# Substitutions in a minibinder against SUKH-1

The binder covers a largely acidic surface of SUKH-1, an SMI1/KNR4 family protein from Paracoccus, formed by two helical stretches and a neighboring loop.

Target sequence: MAEIEWHDYKSGLPPVTDADLDILEEVRGVALPPDYRSTVKAHFGQIPEPSVADVGEARIPVNALFFVKQHFEGDDFSYNTWHYIEALEEDLPPDVAGKLVPFTSDSSQGIFVFDYRLGPDPSVALVDLDVTEDEGAGAITQVAGSFAAFLDGLHD

Starting sequence of the 68-residue minibinder: MNLDGLTARQLWDLILQAFEDDDVRLYFRLADQFAAQTGVPRSEVRRARIQRKNGEITPDEFIARVER

This is the structural model for those sequences.
């Protein structure tokens, strides 16, 4: 279990429920990591502390966990899992996009995803939306072997 | 709900309503049926939904093009 303090960042987001997550699993045909399910229900809209992930040689600050509703009045889309699912489907080949589930972002153009391409137990990867335009799957960088490993790897 | 007898215009109207209702299961069922009937992929439906919301196209512009 990671030693993470979660800090409020984006307020006014809709709660994340088991029903929302069950629908996400059903529509995407995946099983979400159980520790992610617990974490996102408790901490949607919150930023982890420590917040920095190592992605290759880069140090990438992790932003607030996404909420899980397709539509919410006042939603600016920036923290919406379904928005980024659909954005990835637009920018990536279907067989790649269909294996990814976004769960947070960096402070720029990167989207952290659960990556199911190698099996039902996903790794964590970073998708750079600026690089994937017109080029396909070449901008996906592995970050950690699991959600737990991703959280354990966060640092100041 | 039986989707097989619906026109593309009826499906489009239901897609917009399912989105507003946050009925994710119904939204994707409708979008998949729409794609099967028209050949227009979910990504283009999403783009049209956003363009309509932003006032970049008129409320009826996308579906009128699909039906031509």
């Amino acid at each position: 279990m990671a030693e993470i303090e979660w800090h409020d960042y984006k307020s006014g987001l809709p709660p994340v429920t088991d029903a929302d997550l069950d629908i996400l699993e059903e529509v995407r045909g995946v099983a979400l990591p159980p520790d992610y399910r617990s974490t996102v229900k408790a901490h949607f809209g919150q930023i982890p502390e420590p917040s920095v992930a190592d992605v290759g040689e880069a140090r990438i600050p992790v932003n607030a966990l996404f909420f899980v509703k397709q539509h919410f009045e006042g939603d600016d889309f920036s923290y919406n899992t379904w928005h980024y699912i659909e954005a990835l489907e637009e920018d990536l080949p279907p067989d790649v996009a269909g294996k990814l589930v976004p769960f947070t972002s960096d402070s720029s153009q990167g989207i952290f995803v659960f990556d199911y391409r190698l099996g039902p137990d996903p790794s964590v990867a970073l998708v750079d939306l600026d690089v994937t335009e017109d080029e396909g799957a070449g901008a996906i960088t592995q970050v950690a072997g699991s959600f737990a490993a991703f959280l354990d790897g966060l640092h100041d | 709900m039986n989707l097989d007898g619906l026109t593309a215009r009826q499906l489009w109207d239901l897609i917009l309503q399912a989105f507003e209702d946050d009925d994710v299961r119904l939204y994707f069922r409708l979008a998949d049926q729409f794609a099967a009937q028209t050949g227009v992929p979910r990504s283009e439906v999403r783009r049209a939904r956003i363009q309509r919301k932003n006032g970049e196209i008129t409320p009826d512009e996308f579906i009128a093009r699909v039906e031509r």

All structures and binding outcomes here are computed, and none has been tested experimentally. Each variant is made from, and compared with, the best design so far. Substitutions always refer to the binder.

## F19I, D22Y and Y27L

The predicted outcome of F19I, D22Y and Y27L is a large loss. Originally, binder Phe19 rests against target Gln70 and His71, Asp22 hydrogen-bonds to their backbone, and Tyr27 lies against Gln70. All three loop contacts are disturbed at once, and the variant cannot be placed reliably.

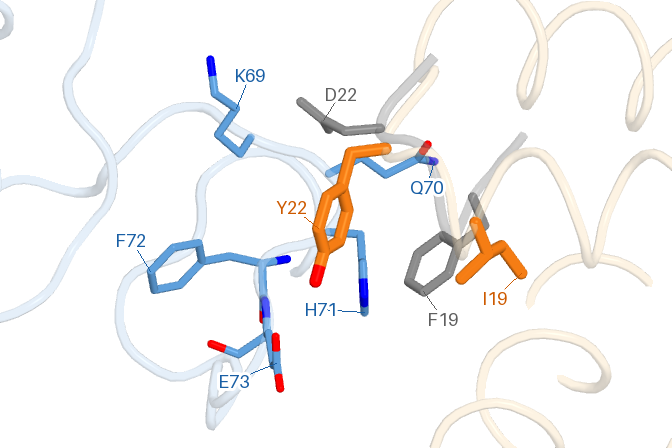
D22Y and F19I, overlaid on the earlier pose near target Gln70 and His71, with old side chains gray, new ones orange and target residues blue. The close-ups each come from a single predicted structure, whose polar contacts are dashed; the text follows the consensus of the predictions, so the two can differ.

## E20D and I63F

Adding E20D and I63F should weaken binding. Binder Glu20 only grazes target His71, and Ile63, in helix 4, has no lasting target contact. These contacts do not explain why the variant's pose becomes uncertain.

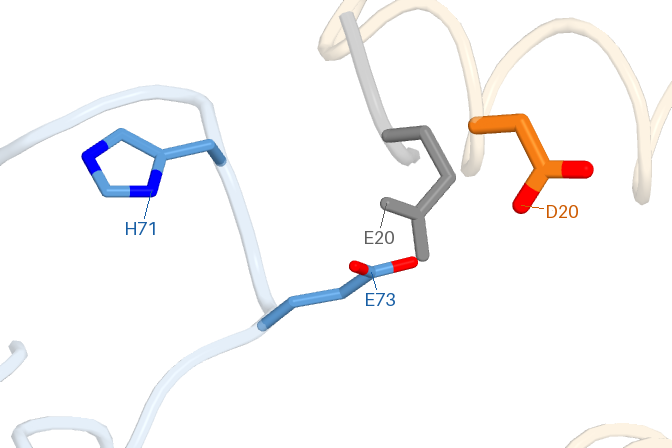
E20D beside target His71 and Glu73.

## D22E

In simulations, the D22E variant binds far less favorably, with no dependable pose. Glutamate keeps the charge but adds a methylene group, suggesting that hydrogen bonding from this binder loop to the target backbone needs aspartate's particular geometry.

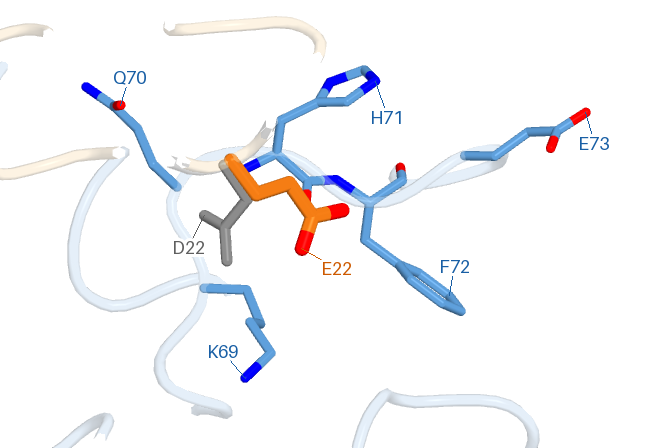
D22E, overlaid on the earlier pose, beside target residues Lys69 to Glu73.

## D22G, R42F and E61D

The computed result of D22G, R42F and E61D is a large loss. Glycine removes binder Asp22's hydrogen-bonding side chain, and phenylalanine cannot reproduce Arg42's salt bridge to target Glu89. Binder Glu61 has no steady contact. Either missing interaction could contribute to the unresolved pose.

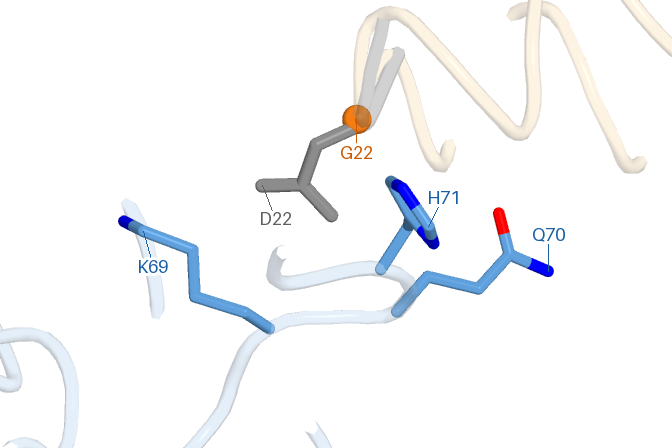
D22G, overlaid on the earlier pose, beside target Lys69, Gln70 and His71.

## F19L, E20A and R46E

F19L, E20A and R46E should make binding much weaker. Binder Arg46, in helix 3, forms salt bridges with target Glu86 and Glu90, which a glutamate would probably repel. The side chains near target His71 also shrink, so the unreliable pose has no single identifiable cause.

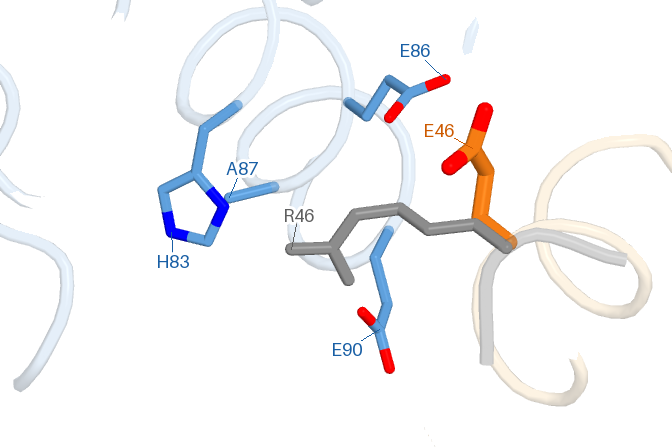
R46E, overlaid on the earlier pose, among target His83, Glu86, Ala87 and Glu90.

## F19Y, F28I and K53R

Modelled with the target, the F19Y, F28I and K53R variant binds far less favorably and finds no clear position. Binder Phe19 gains a hydroxyl, while Phe28 loses the ring that meets target Val27 and Trp82. Binder Lys53 has no steady contact, making the aromatic sites the likelier causes.

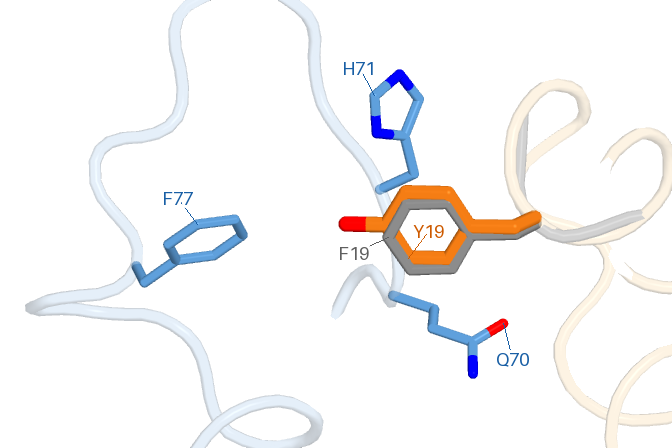
F19Y, overlaid on the earlier pose, near target Gln70, His71 and Phe77.

## R25Y

The predicted effect of R25Y is a large loss, with no trustworthy pose. Binder Arg25, in helix 2, lies along target Ile23 and Glu26 and forms a salt bridge with the latter. Tyrosine offers packing surface but no positive charge, which this site appears to favor.

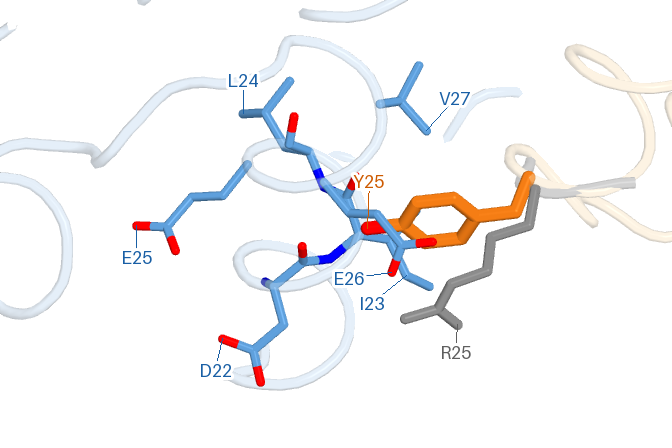
R25Y, overlaid on the earlier pose, near target Ile23, Glu26 and Val27.

## F19I and D22G

Introducing F19I and D22G should weaken binding greatly. The binder gives up both a ring and a hydrogen-bonding carboxylate at target Gln70 and His71, plausibly explaining why no convincing complex emerges.

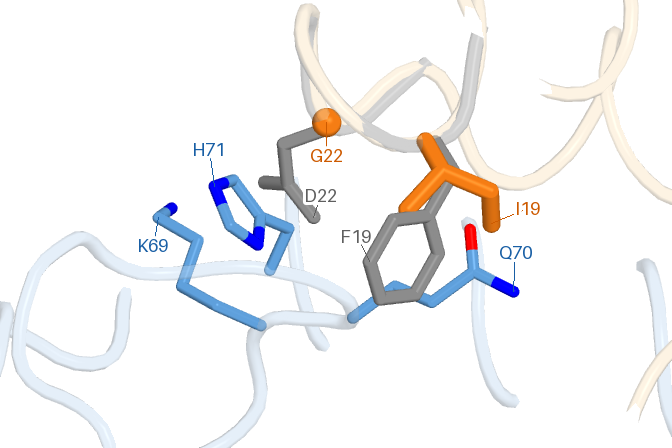
D22G and F19I, overlaid on the earlier pose, beside target Lys69, Gln70 and His71.

## E20L and R46Y

In simulations, the E20L and R46Y variant binds far more favorably and becomes the best design so far. Binder Leu20, like the glutamate before it, only brushes target His71. Tyr46 gives up arginine's salt bridges but lies against target Glu86, Glu89 and Glu90, hydrogen-bonding to Glu89. Binder Tyr27 also gains a hydrogen bond to Glu86.

An aromatic ring can cover the methylene groups of glutamates while its hydroxyl meets a carboxylate. That may explain the gain, although neither substitution is tested alone.

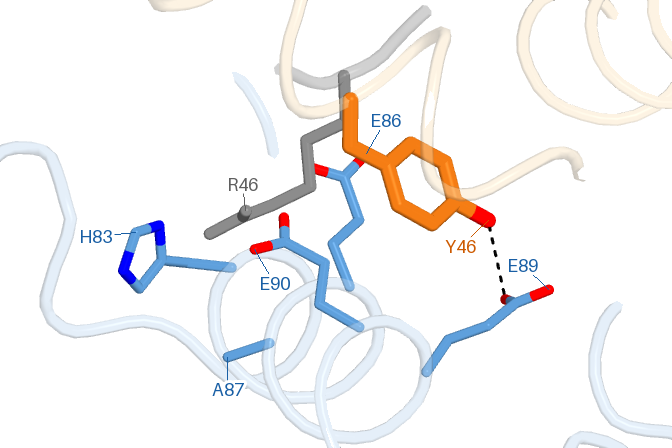
R46Y among target His83, Glu86, Ala87, Glu89 and Glu90.

## R25E, R42D and K53Y

The expected outcome of R25E, R42D and K53Y is a large loss. Two charge reversals put acids where binder arginines paired with target Glu26 and Glu89, while Lys53 only skims target Phe77. Repulsion is a plausible reason for the indeterminate pose.

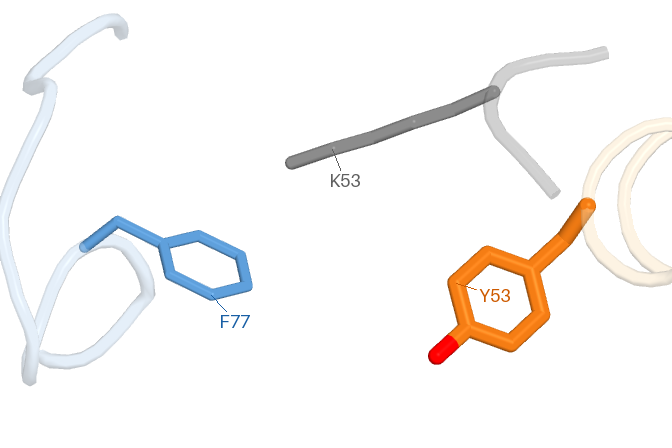
K53Y, overlaid on the earlier pose, near target Phe77.

## F28L

F28L should make binding much weaker, and its pose is uncertain. Leucine is hydrophobic too, but smaller and not flat, suggesting that target Val27 and Trp82 need the broad ring of binder Phe28.

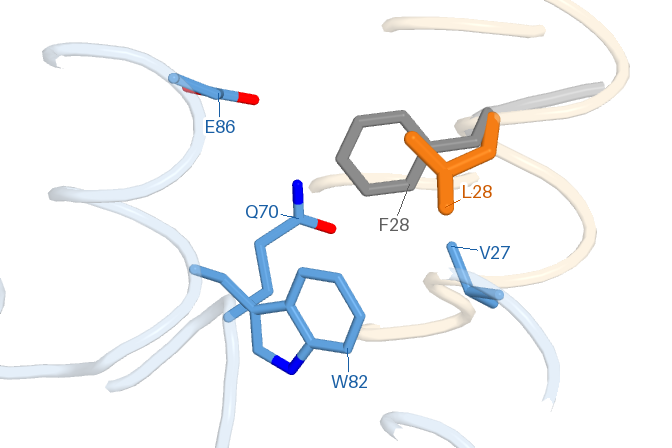
F28L, overlaid on the earlier pose, among target Val27, Gln70, Trp82 and Glu86.

## D22E, R25Y and P59D

The simulated D22E, R25Y and P59D variant binds far less favorably, without a reliable placement. The first two substitutions disturb the target backbone bonds and the Glu26 salt bridge, and each was damaging alone. Little can be inferred about binder Pro59, which has no steady target contact.

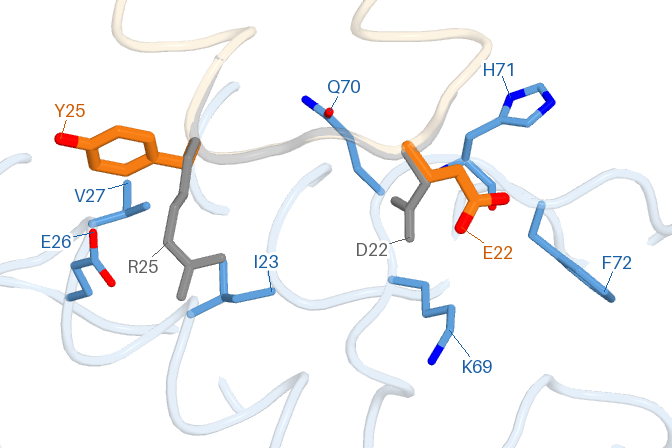
D22E and R25Y, overlaid on the earlier pose, near target Ile23, Glu26, Gln70 and His71.

## R49W

The computed consequence of R49W is a large loss, leaving the pose unresolved. Binder Arg49, in helix 3, forms a salt bridge with target Glu86. Tryptophan is neutral and bulky, so either lost charge or poor fit could be responsible.

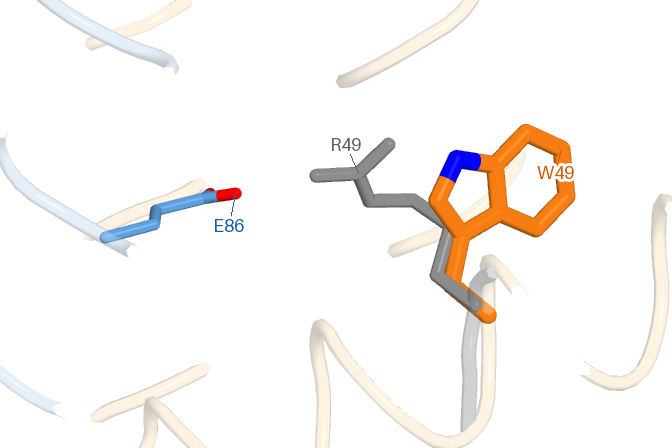
R49W, overlaid on the earlier pose, beside target Glu86.

## D22N and F28R

Adding D22N and F28R should weaken binding sharply. Asparagine retains binder Asp22's size but alters its hydrogen bonding, and arginine brings charge to the nonpolar patch at target Val27 and Trp82. Either could account for the lack of a credible pose.

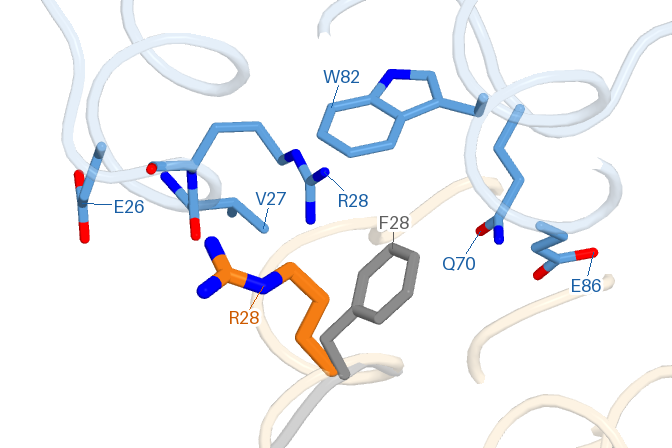
F28R, overlaid on the earlier pose, near target Val27, Arg28 and Trp82.

## F19Y and R25E

In the model, the F19Y and R25E variant binds far less favorably and has no well-defined position. Binder Glu25 would face target Glu26, probably replacing attraction with repulsion. This obscures any effect of the added hydroxyl near target Gln70 and His71.

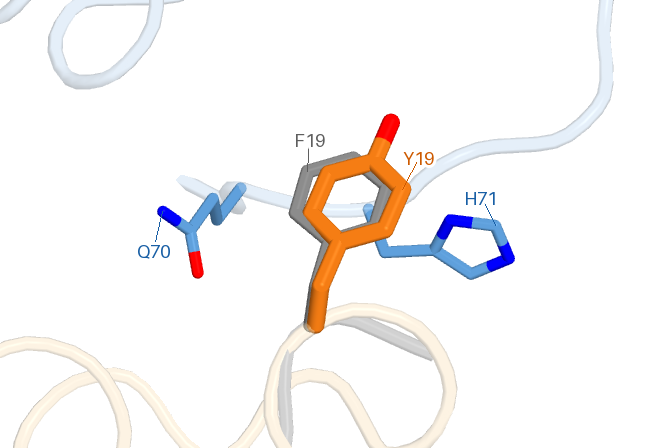
F19Y, overlaid on the earlier pose, beside target Gln70 and His71.

## P59D

The predicted outcome of P59D is an improvement, and it is carried forward. Neither proline nor aspartate makes steady target contact from helix 4, so the effect is presumably indirect. Binder Leu20 now settles against target His71, and binder Asp22 meets target Lys69 while nearing the like-charged Asp20. Binder Tyr46 loses its packing and hydrogen bond with target Glu89, so that bond appears dispensable.

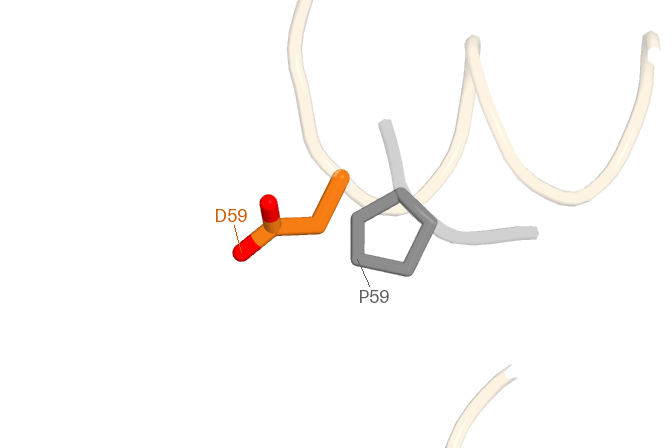
P59D, with no target residue close enough to be drawn.

## S43P, K53Y and I63M

Adding S43P, K53Y and I63M should tighten binding, and all three are kept. Binder Ser43 rests against target Glu90, whereas Pro43 reaches both Glu89 and Glu90. Its ring may add packing and stiffen the start of helix 3. Binder Tyr53 only grazes target Asp76, and position 63 still has no steady contact, but the individual contributions cannot be separated.

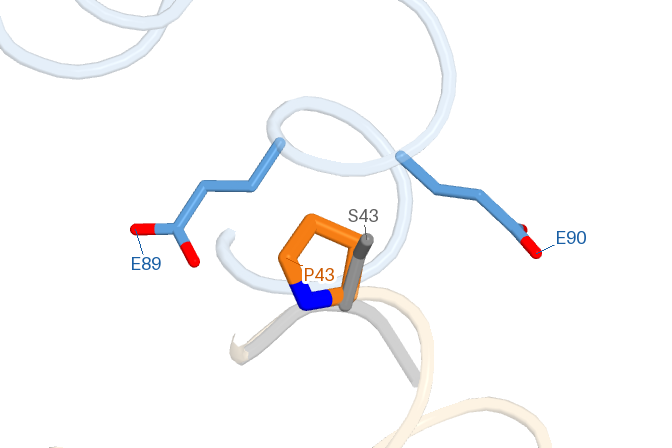
S43P beside target Glu89 and Glu90.

## Y27L and Y46H

In simulations, the Y27L and Y46H variant binds far less favorably, with no secure pose. Leucine cannot supply binder Tyr27's hydrogen bond to target Glu86. Histidine is smaller than Tyr46, which by now spans target His83, Glu86, Ala87 and Glu90. Both changes may loosen the fit against this helix.

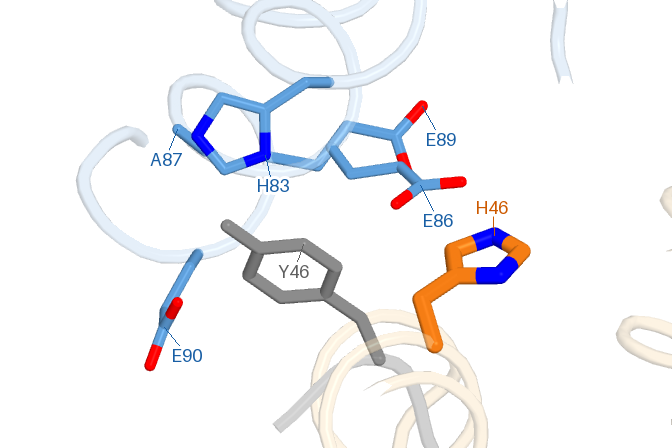
Y46H among target His83, Glu86, Ala87, Glu89 and Glu90.

## The resulting design

The best design overall carries E20L, S43P, R46Y, K53Y, P59D and I63M. It is predicted to bind far more favorably than the starting design, with a confidently modelled interface.

Final sequence: MNLDGLTARQLWDLILQAFLDDDVRLYFRLADQFAAQTGVPRPEVYRARIQRYNGEITDDEFMARVER

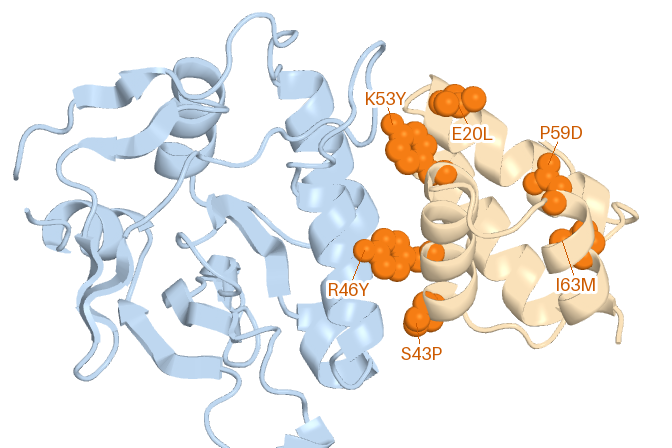
The final complex, with the target pale blue, the binder pale orange and substituted side chains as orange spheres.

## What the target favors

At the target's Gln70 and His71 loop, the predictions favor aspartate at binder position 22 for backbone hydrogen bonding, despite the nearby target Asp20. Phe19 and Leu20 supply packing there, although neither is tested alone. At the nonpolar patch around target Trp82, they favor an aromatic ring at binder position 28, alongside the unvaried Val24.

The target's glutamates are best met by a mixture of side chains. Binder Arg25, Arg42, Arg47 and Arg49 pair with Glu26, Glu89, Glu90 and Glu86, respectively, while Tyr27, Pro43 and Tyr46 add close packing.

The predictions argue against placing acids opposite these glutamates, or exchanging Arg25 or Arg49 for aromatic residues. They also disfavor the seemingly conservative D22E and F28L, in which charge or hydrophobicity is preserved but shape is not.